Client: The target is primosomal replication protein N from Betaproteobacteria: MDTNRLTLTGVVAELEALRYTPAGVPLVGLRIRHESQQIEAGAARRVNVEMAAVAIGEMAQRISALPSGSRISVEGFLARKSQQSYQIVLHICSLKTV

The starting nanobody, numbered sequentially, is: QVQLVESGGGSVQAGGSLRLSCAASGKTSSIANVGWFRQAPGKEREGVAALDLDDGSTYYADSVKGRFTVSLDNAKNTVYLQMNSLKPEDTALYYCAAAERWFFSWDLASKYKYWGQGTQVTVSA

In silico complex, binder last:
């Protein structure tokens, strides 16, 4: 069984309004802006990335309540935006404010 | 850098059909989403339908599901809104809009960067 787990720390750069599925499940989309310095092949590298992310259920409610510009640490899994897309979205399963 | 021009509006009796067109020009390769919005007098603008240009997904407001269909003609850089079984409640100024990036809330007007001038649709009882 393959593993699929991503942890990421960053700033909430863009937060969409909380919405509900037809079944009544809360849903929210966001983008997380990450900046860090990494060591790759022995050399320092500055990394900047903006990650599209989504949360559902109680996690959506927690994320939708975050102040603009909040710094967060999240954990979740990666999935395609849809079956026909090669774009990747982080599905958030846990959240800590930092 | 992208211009959108709507056409196809007009007057029709309830039960009739109209097809709206949204012709795009300029840097159209940068567009990721196209949406149709409408605004009736005294009401707020609302999302009607949208097309995700990355994967072809379509989205509809509950009030128009089963009656409206959005489609794309790549060769003409034109998005269509086919409106069937029209009701007086569909009377509004219809706008097409485009965004350069994908987002989850397809009907959120603030995420759309480019807007057309609007085309009037009037449905009489």
């Amino acid at each position: 069984m393959d593993t699929n787990r991503l942890t990421l720390t960053g700033v909430v750069a863009e937060l969409e309004a909380l919405r509900y599925t037809p079944a009544g499940v809360p849903l929210v989309g966001l983008r997380i802006r990450h900046e860090s310095q990494q060591i790759e092949a022995g050399a320092a590298r500055r990394v900047n990335v903006e990650m599209a992310a989504v949360a559902i259920g109680e996690m959506a409610q927690r994320i939708s309540a975050l102040p603009s510009g909040s710094r967060i640490s999240v954990e979740g899994f990666l999935a395609r935006k849809s079956q026909q897309s090669y774009q990747i979205v982080l599905h958030i399963c846990s959240l800590k404010t930092v | 850098q992208v211009q959108l021009v709507e056409s196809g509006g007009g007057s029709v009796q309830a039960g009739g059909s109209l097809r709206l067109s949204c012709a795009a020009s300029g840097k159209t390769s940068s567009i990721a989403n196209v949406g149709w919005f409408r605004q009736a007098p005294g009401k707020e603008r609302e999302g009607v339908a949208a097309l995700d240009l990355d994967d072809g997904s379509t989205y509809y407001a509950d009030s128009v599901k089963g009656r409206f269909t959005v489609s794309l003609d790549n060769a003409k850089n034109t998005v269509y809104l086919q409106m069937n079984s029209l009701k007086p409640e569909d009377t509004a100024l219809y706008y097409c809009a485009a965004a350069e990036r994908w987002f989850f809330s397809w009907d959120l007007a603030s995420k759309y960067k480019y807007w057309g001038q609007g085309t009037q649709v009037t449905v009489s009882a």

Consultant: None of these binders has been made or assayed, so every structure and binding effect is a prediction.

Client: What comes of W to D at position 102 and F to T at position 104, in CDR3?

Consultant: The pair is expected to reduce affinity. Binder W102 rests against target K81 and V89, and F104 against target E16, G29, V54 and V89. The variant has no reliable pose, but small polar side chains probably cannot cover that surface.

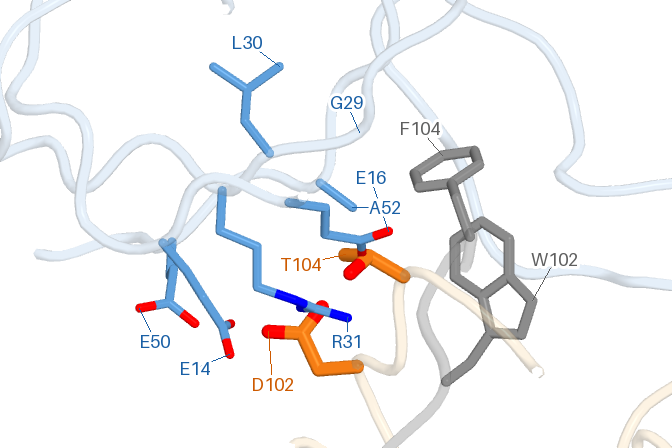
W to D at position 102 and F to T at position 104, overlaid on the parent pose, with old side chains gray, new ones orange and target residues, including E16, G29 and R31, blue. Throughout, dashed lines are the polar contacts of just the one model drawn; the text follows the consensus of the predictions, so the two can differ.

Client: How about F to G at position 104 with D to P at position 107?

Consultant: This step is predicted to weaken binding. The binder gives up the F104 ring and the D107 charge that pairs with target R19. Either loss could matter, and the new pose is uncertain.

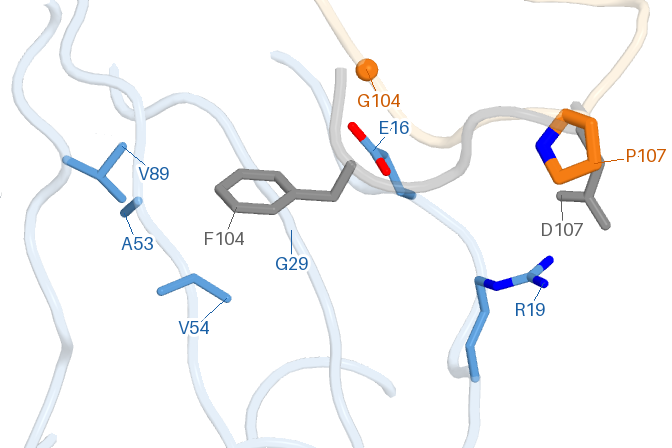
F to G at position 104 and D to P at position 107, overlaid on the parent pose near target E16, R19 and V54.

Client: And D to F at position 55, in CDR2, with S to P at position 105?

Consultant: Reduced affinity is expected, with no dependable pose. Binder D55 hydrogen-bonds to target S82, and S105 to target E16 through both backbone and side chain. Phenylalanine has no polar group to offer, and proline lacks both a hydroxyl and a backbone NH.

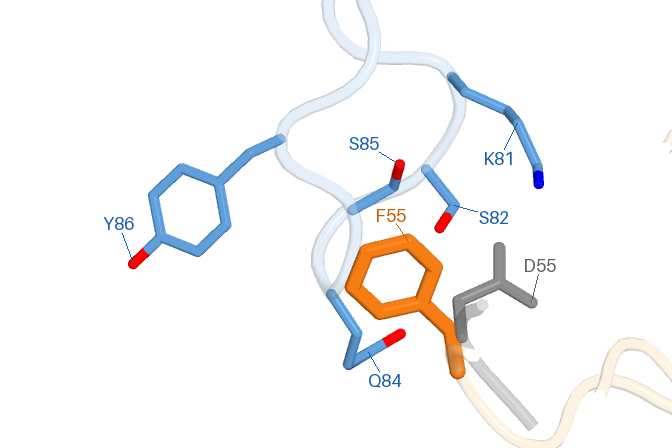
D to F at position 55, overlaid on the parent pose near target S82 and Q84.

Client: What does K to R at position 111, in CDR3, do?

Consultant: It is predicted to weaken binding. Binder K111 forms a salt bridge with target E14. Arginine keeps the charge, yet the variant cannot be placed confidently, and the contacts do not explain why.

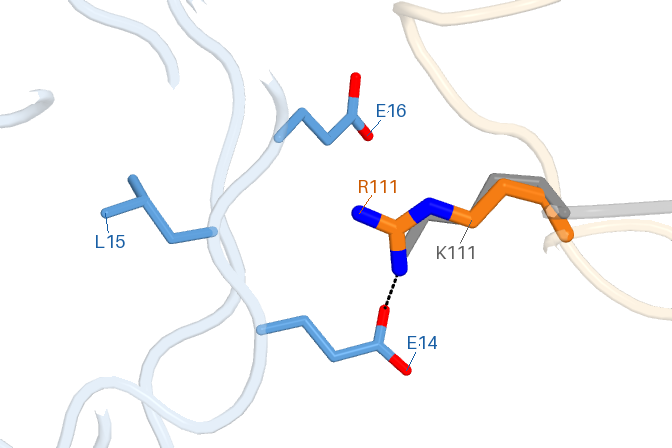
K to R at position 111, beside target E14, L15 and E16.

Client: What about F to Y at position 103 and F to L at position 104?

Consultant: Together they are expected to enhance affinity, and both enter the parent sequence. Binder F103 only grazes target E16, whereas Y103 lies against E14 and E16 and hydrogen-bonds to E14. L104 keeps the backbone bond to E16 and shifts toward target L27 and V28. The added hydroxyl plausibly suits this acidic patch, though neither mutation is isolated.

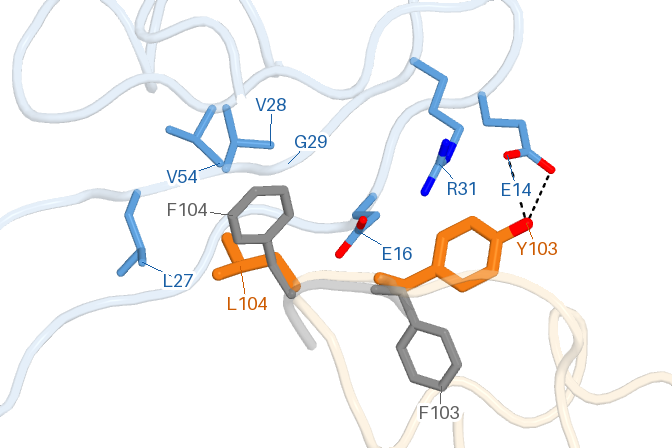
F to Y at position 103 and F to L at position 104, with target E14, E16, L27 and V28.

Client: And D to V at position 52, in CDR2, with S to D at position 105?

Consultant: Binding is predicted to weaken sharply, and the pose is unresolved. Valine cannot reproduce binder D52's salt bridge with target K81. Aspartate probably also puts a negative charge beside target E16, where serine donated a hydrogen bond.

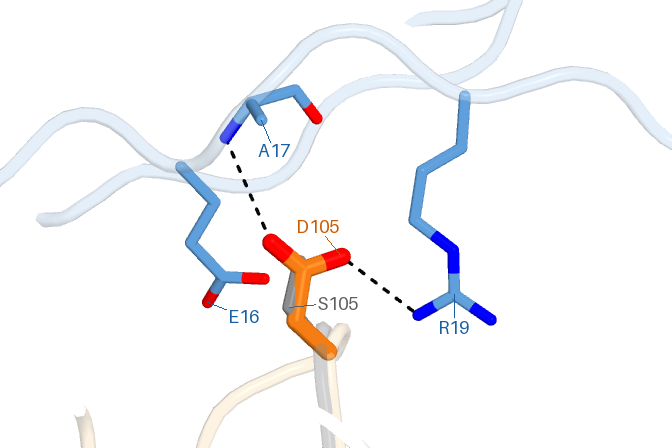
S to D at position 105, near target E16, A17 and R19.

Client: How do R to K at position 101 and L to E at position 108 fare?

Consultant: These CDR3 mutations are predicted to strengthen binding and are carried forward. Like arginine, binder K101 bridges target E14 and E50, but without the close like-charge approach to target R31. E108 trades leucine's contact with target E16 for a hydrogen bond to the A17 backbone. Either could outweigh binder K111 losing its bridge to E14.

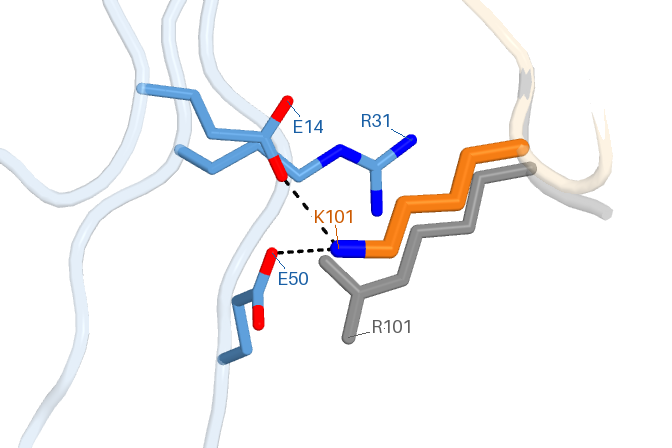
R to K at position 101, among target E14, R31 and E50.

Client: What follows from D to S at position 55 and K to Y at position 101?

Consultant: They are expected to reduce affinity greatly. Binder S55 loses the hydrogen bond to target S82. Y101 still touches target R31 but cannot form salt bridges with E14 and E50, and binder W102 loses its backbone bond to R31. The missing positive charge is a likely contributor.

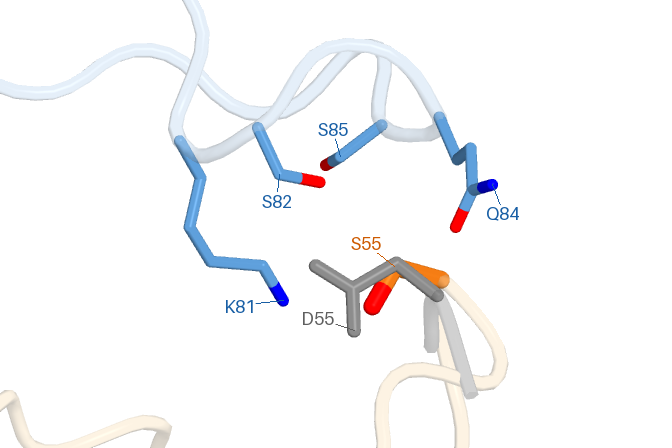
D to S at position 55, near target S82 and Q84.

Client: And D to K at position 54, in CDR2, with L to V at position 104?

Consultant: Weaker binding is predicted. Reversing the charge removes binder D54's bonds to target K81 and S85. Binder D55 takes these over but leaves S82 and Q84. The shorter V104 loses target V28, though it adds a backbone bond to R19.

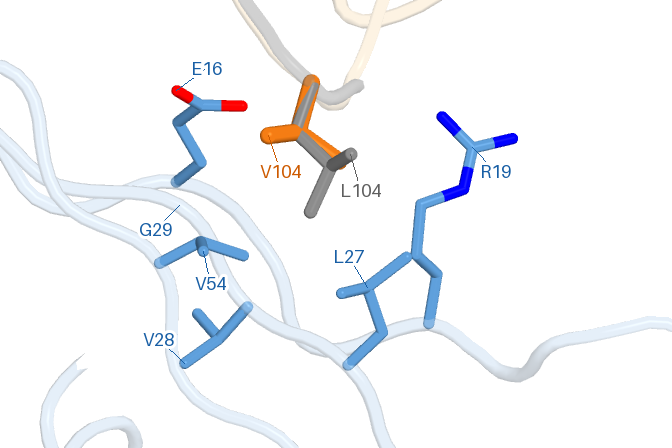
L to V at position 104, with target R19, L27, V28 and G29.

Client: What about D to Q at position 52 alone?

Consultant: That is expected to reduce affinity. The binder's salt bridge from this position to target K81 becomes a neutral hydrogen bond. Even with binder D55 now pairing with K81, the charge at 52 appears to matter.

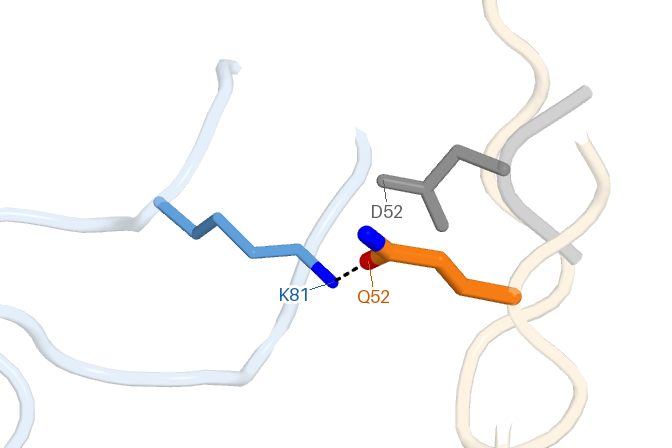
D to Q at position 52, beside target K81.

Client: And L to Y at position 104?

Consultant: This mutation is predicted to strengthen binding and joins the parent sequence. Binder Y104 keeps the backbone bond to target E16 and the contacts with L27 and G29, while exchanging V28 for V54. A broad ring probably covers this nonpolar patch better, helped by G29 having no side chain. Binder D54 and S105 also gain hydrogen bonds, to target Q87 and the A17 backbone respectively.

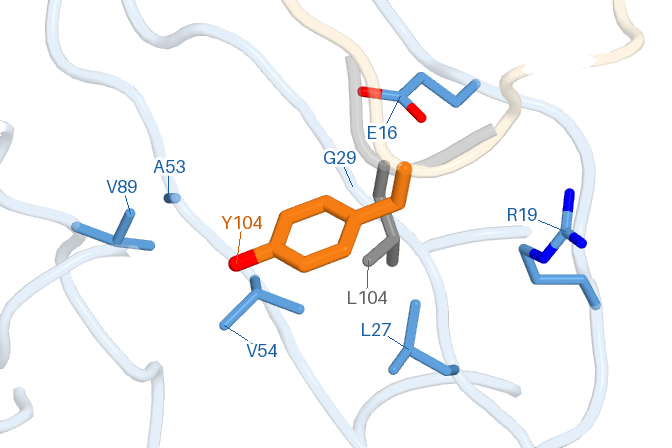
L to Y at position 104, with target L27, G29 and V54.

Client: What does K to R at position 111 do in this parent sequence?

Consultant: Predicted affinity is essentially unchanged, so lysine stays. Binder R111 keeps lysine's bond to the target L15 backbone and adds a salt bridge with E14, but S105 loses its bond to target A17. These may cancel. The contrast with the earlier result suggests that the surrounding loop matters.

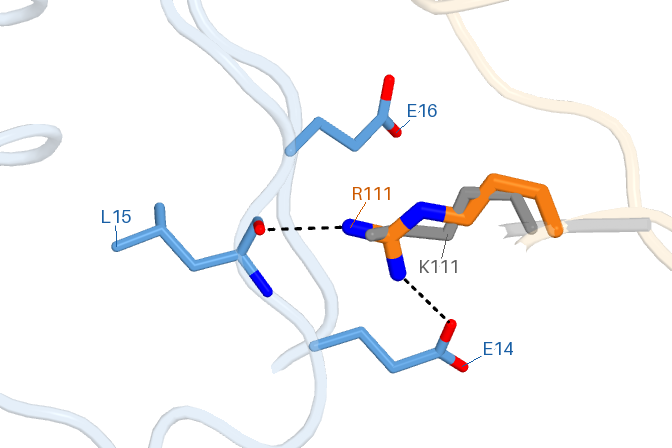
K to R at position 111, with target E14, L15 and E16.

Client: And T to I at position 28, in CDR1, with K to R at position 111?

Consultant: No real change in binding is expected, and neither is kept. Binder position 28 makes no lasting target contact with either side chain. R111 again reaches target E14, while binder S105 and E108 both release target A17.

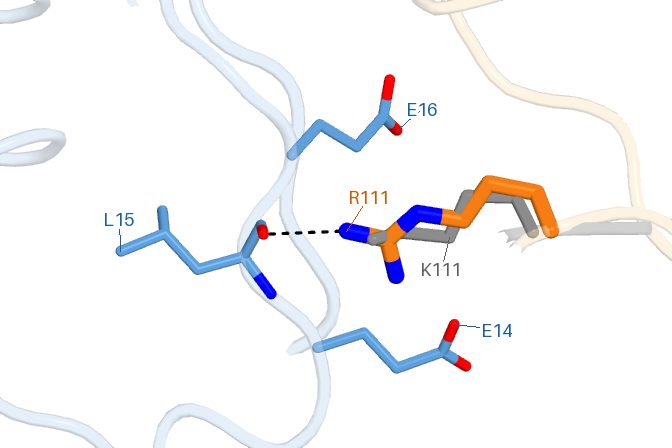
K to R at position 111, near target E14, L15 and E16.

Client: How about D to Y at position 54 and E to D at position 108?

Consultant: The combination is predicted to weaken binding substantially. Binder D54 bonds to target K81, S85 and Q87, whereas tyrosine merely brushes Q87. D108 loses the bond to the target A17 backbone, probably because it is shorter than glutamate.

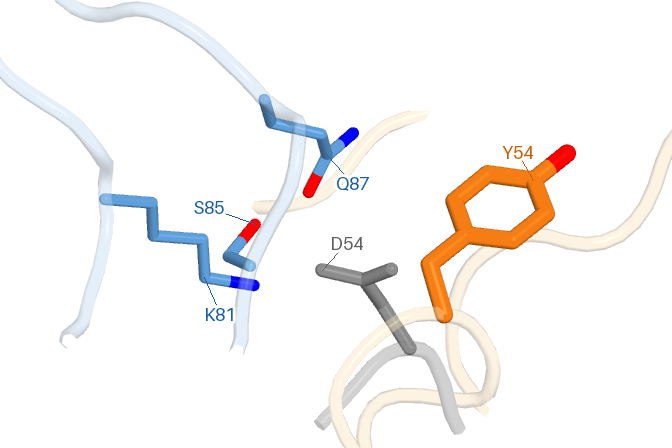
D to Y at position 54, near target K81, S85 and Q87.

Client: And D to Y at position 54 with Y to L at position 103?

Consultant: Affinity is expected to fall steeply, and no trustworthy pose emerges. The binder gives up both the aspartate facing target K81 and the hydroxyl facing target E14, so neither mutation can be singled out.

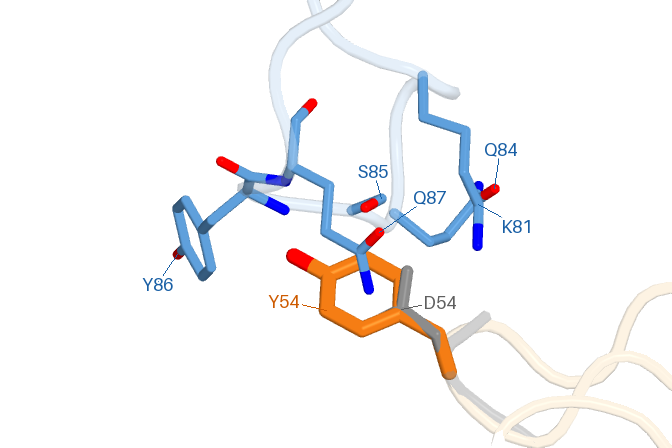
D to Y at position 54, overlaid on the parent pose near target K81, S85 and Q87.

Client: What about S to D at position 105 and W to L at position 106?

Consultant: Much weaker binding is predicted, with the pose in doubt. Binder W106 hardly reaches target R19, though it might support the loop's shape. S105 bonds to target E16 and A17, and repulsion between aspartate and E16 would fit both steps containing D105.

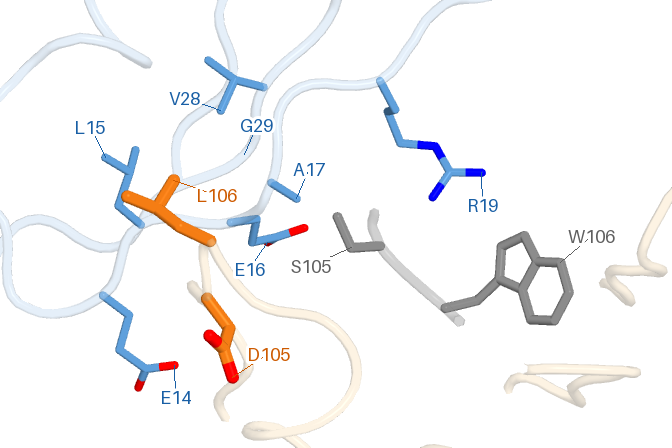
S to D at position 105 and W to L at position 106, overlaid on the parent pose near target E16, A17 and R19.

Client: And D to I at position 52 with S to G at position 105?

Consultant: These are expected to reduce affinity. Binder I52 loses the salt bridge with target K81, though D55 picks one up. G105 retains the backbone bond to target E16, but the other bonds to E16 and A17 disappear with the serine.

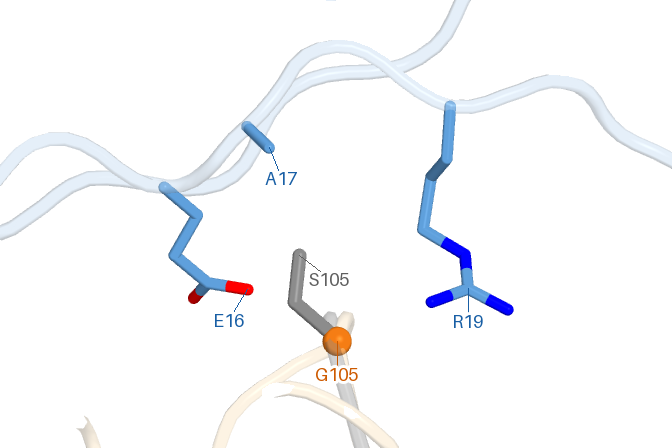
S to G at position 105, beside target E16 and A17.

Client: What happens with Y to F at position 103 and Y to F at position 104?

Consultant: Removing both hydroxyls is predicted to weaken binding. Binder F103 still lies against target E14 and E16 but cannot hydrogen-bond to E14. F104 touches more target residues than tyrosine, adding E16 and V89, so the lost bond at 103 is the more visible explanation, though unproven.

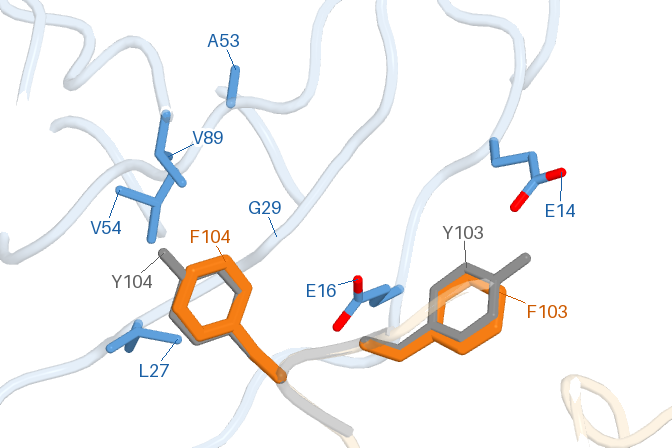
Y to F at positions 103 and 104, with target E14, E16, V54 and V89.

Client: And D to E at position 54 with Y to F at position 104?

Consultant: This step is expected to reduce affinity markedly. Binder E54 keeps the salt bridge with target K81 but loses the bonds to S85 and Q87, suggesting that length matters alongside charge. F104 leaves its patch and only skims target R19. Phenylalanine fits there in other designs, so the ring alone does not explain this.

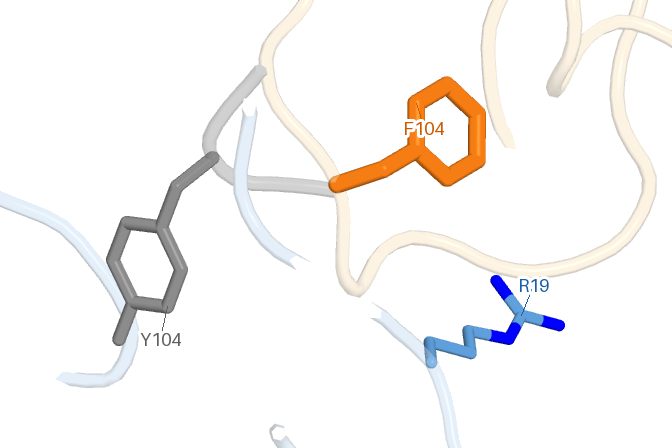
Y to F at position 104 near target R19, with the parent binder overlaid on the new pose.

Client: Which design comes out best?

Consultant: The one with K101, Y103, Y104 and E108. It has a confidently modelled interface and is predicted to bind much more strongly than the starting nanobody: QVQLVESGGGSVQAGGSLRLSCAASGKTSSIANVGWFRQAPGKEREGVAALDLDDGSTYYADSVKGRFTVSLDNAKNTVYLQMNSLKPEDTALYYCAAAEKWYYSWDEASKYKYWGQGTQVTVSA

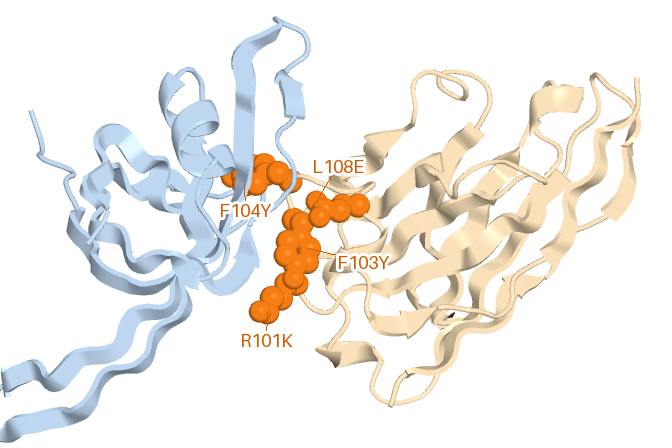
The final complex, with the target pale blue, the binder pale orange and side chains that differ from the start as orange spheres.

Client: What does this target want from a binder?

Consultant: The predictions favor a CDR3 with lysine at 101 between target E14 and E50, tyrosine at 103 bonding to E14, and tyrosine at 104 covering L27, G29 and V54. The favored design also keeps binder W102 against target K81 and V89, S105 bonded to E16, D107 paired with R19, and E108 reaching the A17 backbone. Binder position 111 accepts lysine or arginine in this setting.

In CDR2, the predictions favor aspartates at 52 and 54 around target K81, and at 55 beside S82. They disfavor removing those charges, lengthening 54, small side chains at 104, a neutral residue at 101, and an acid or proline at 105. Most of these preferences come from paired mutations, so the clearest evidence is for aspartate over glutamine at 52 and tyrosine over leucine at 104.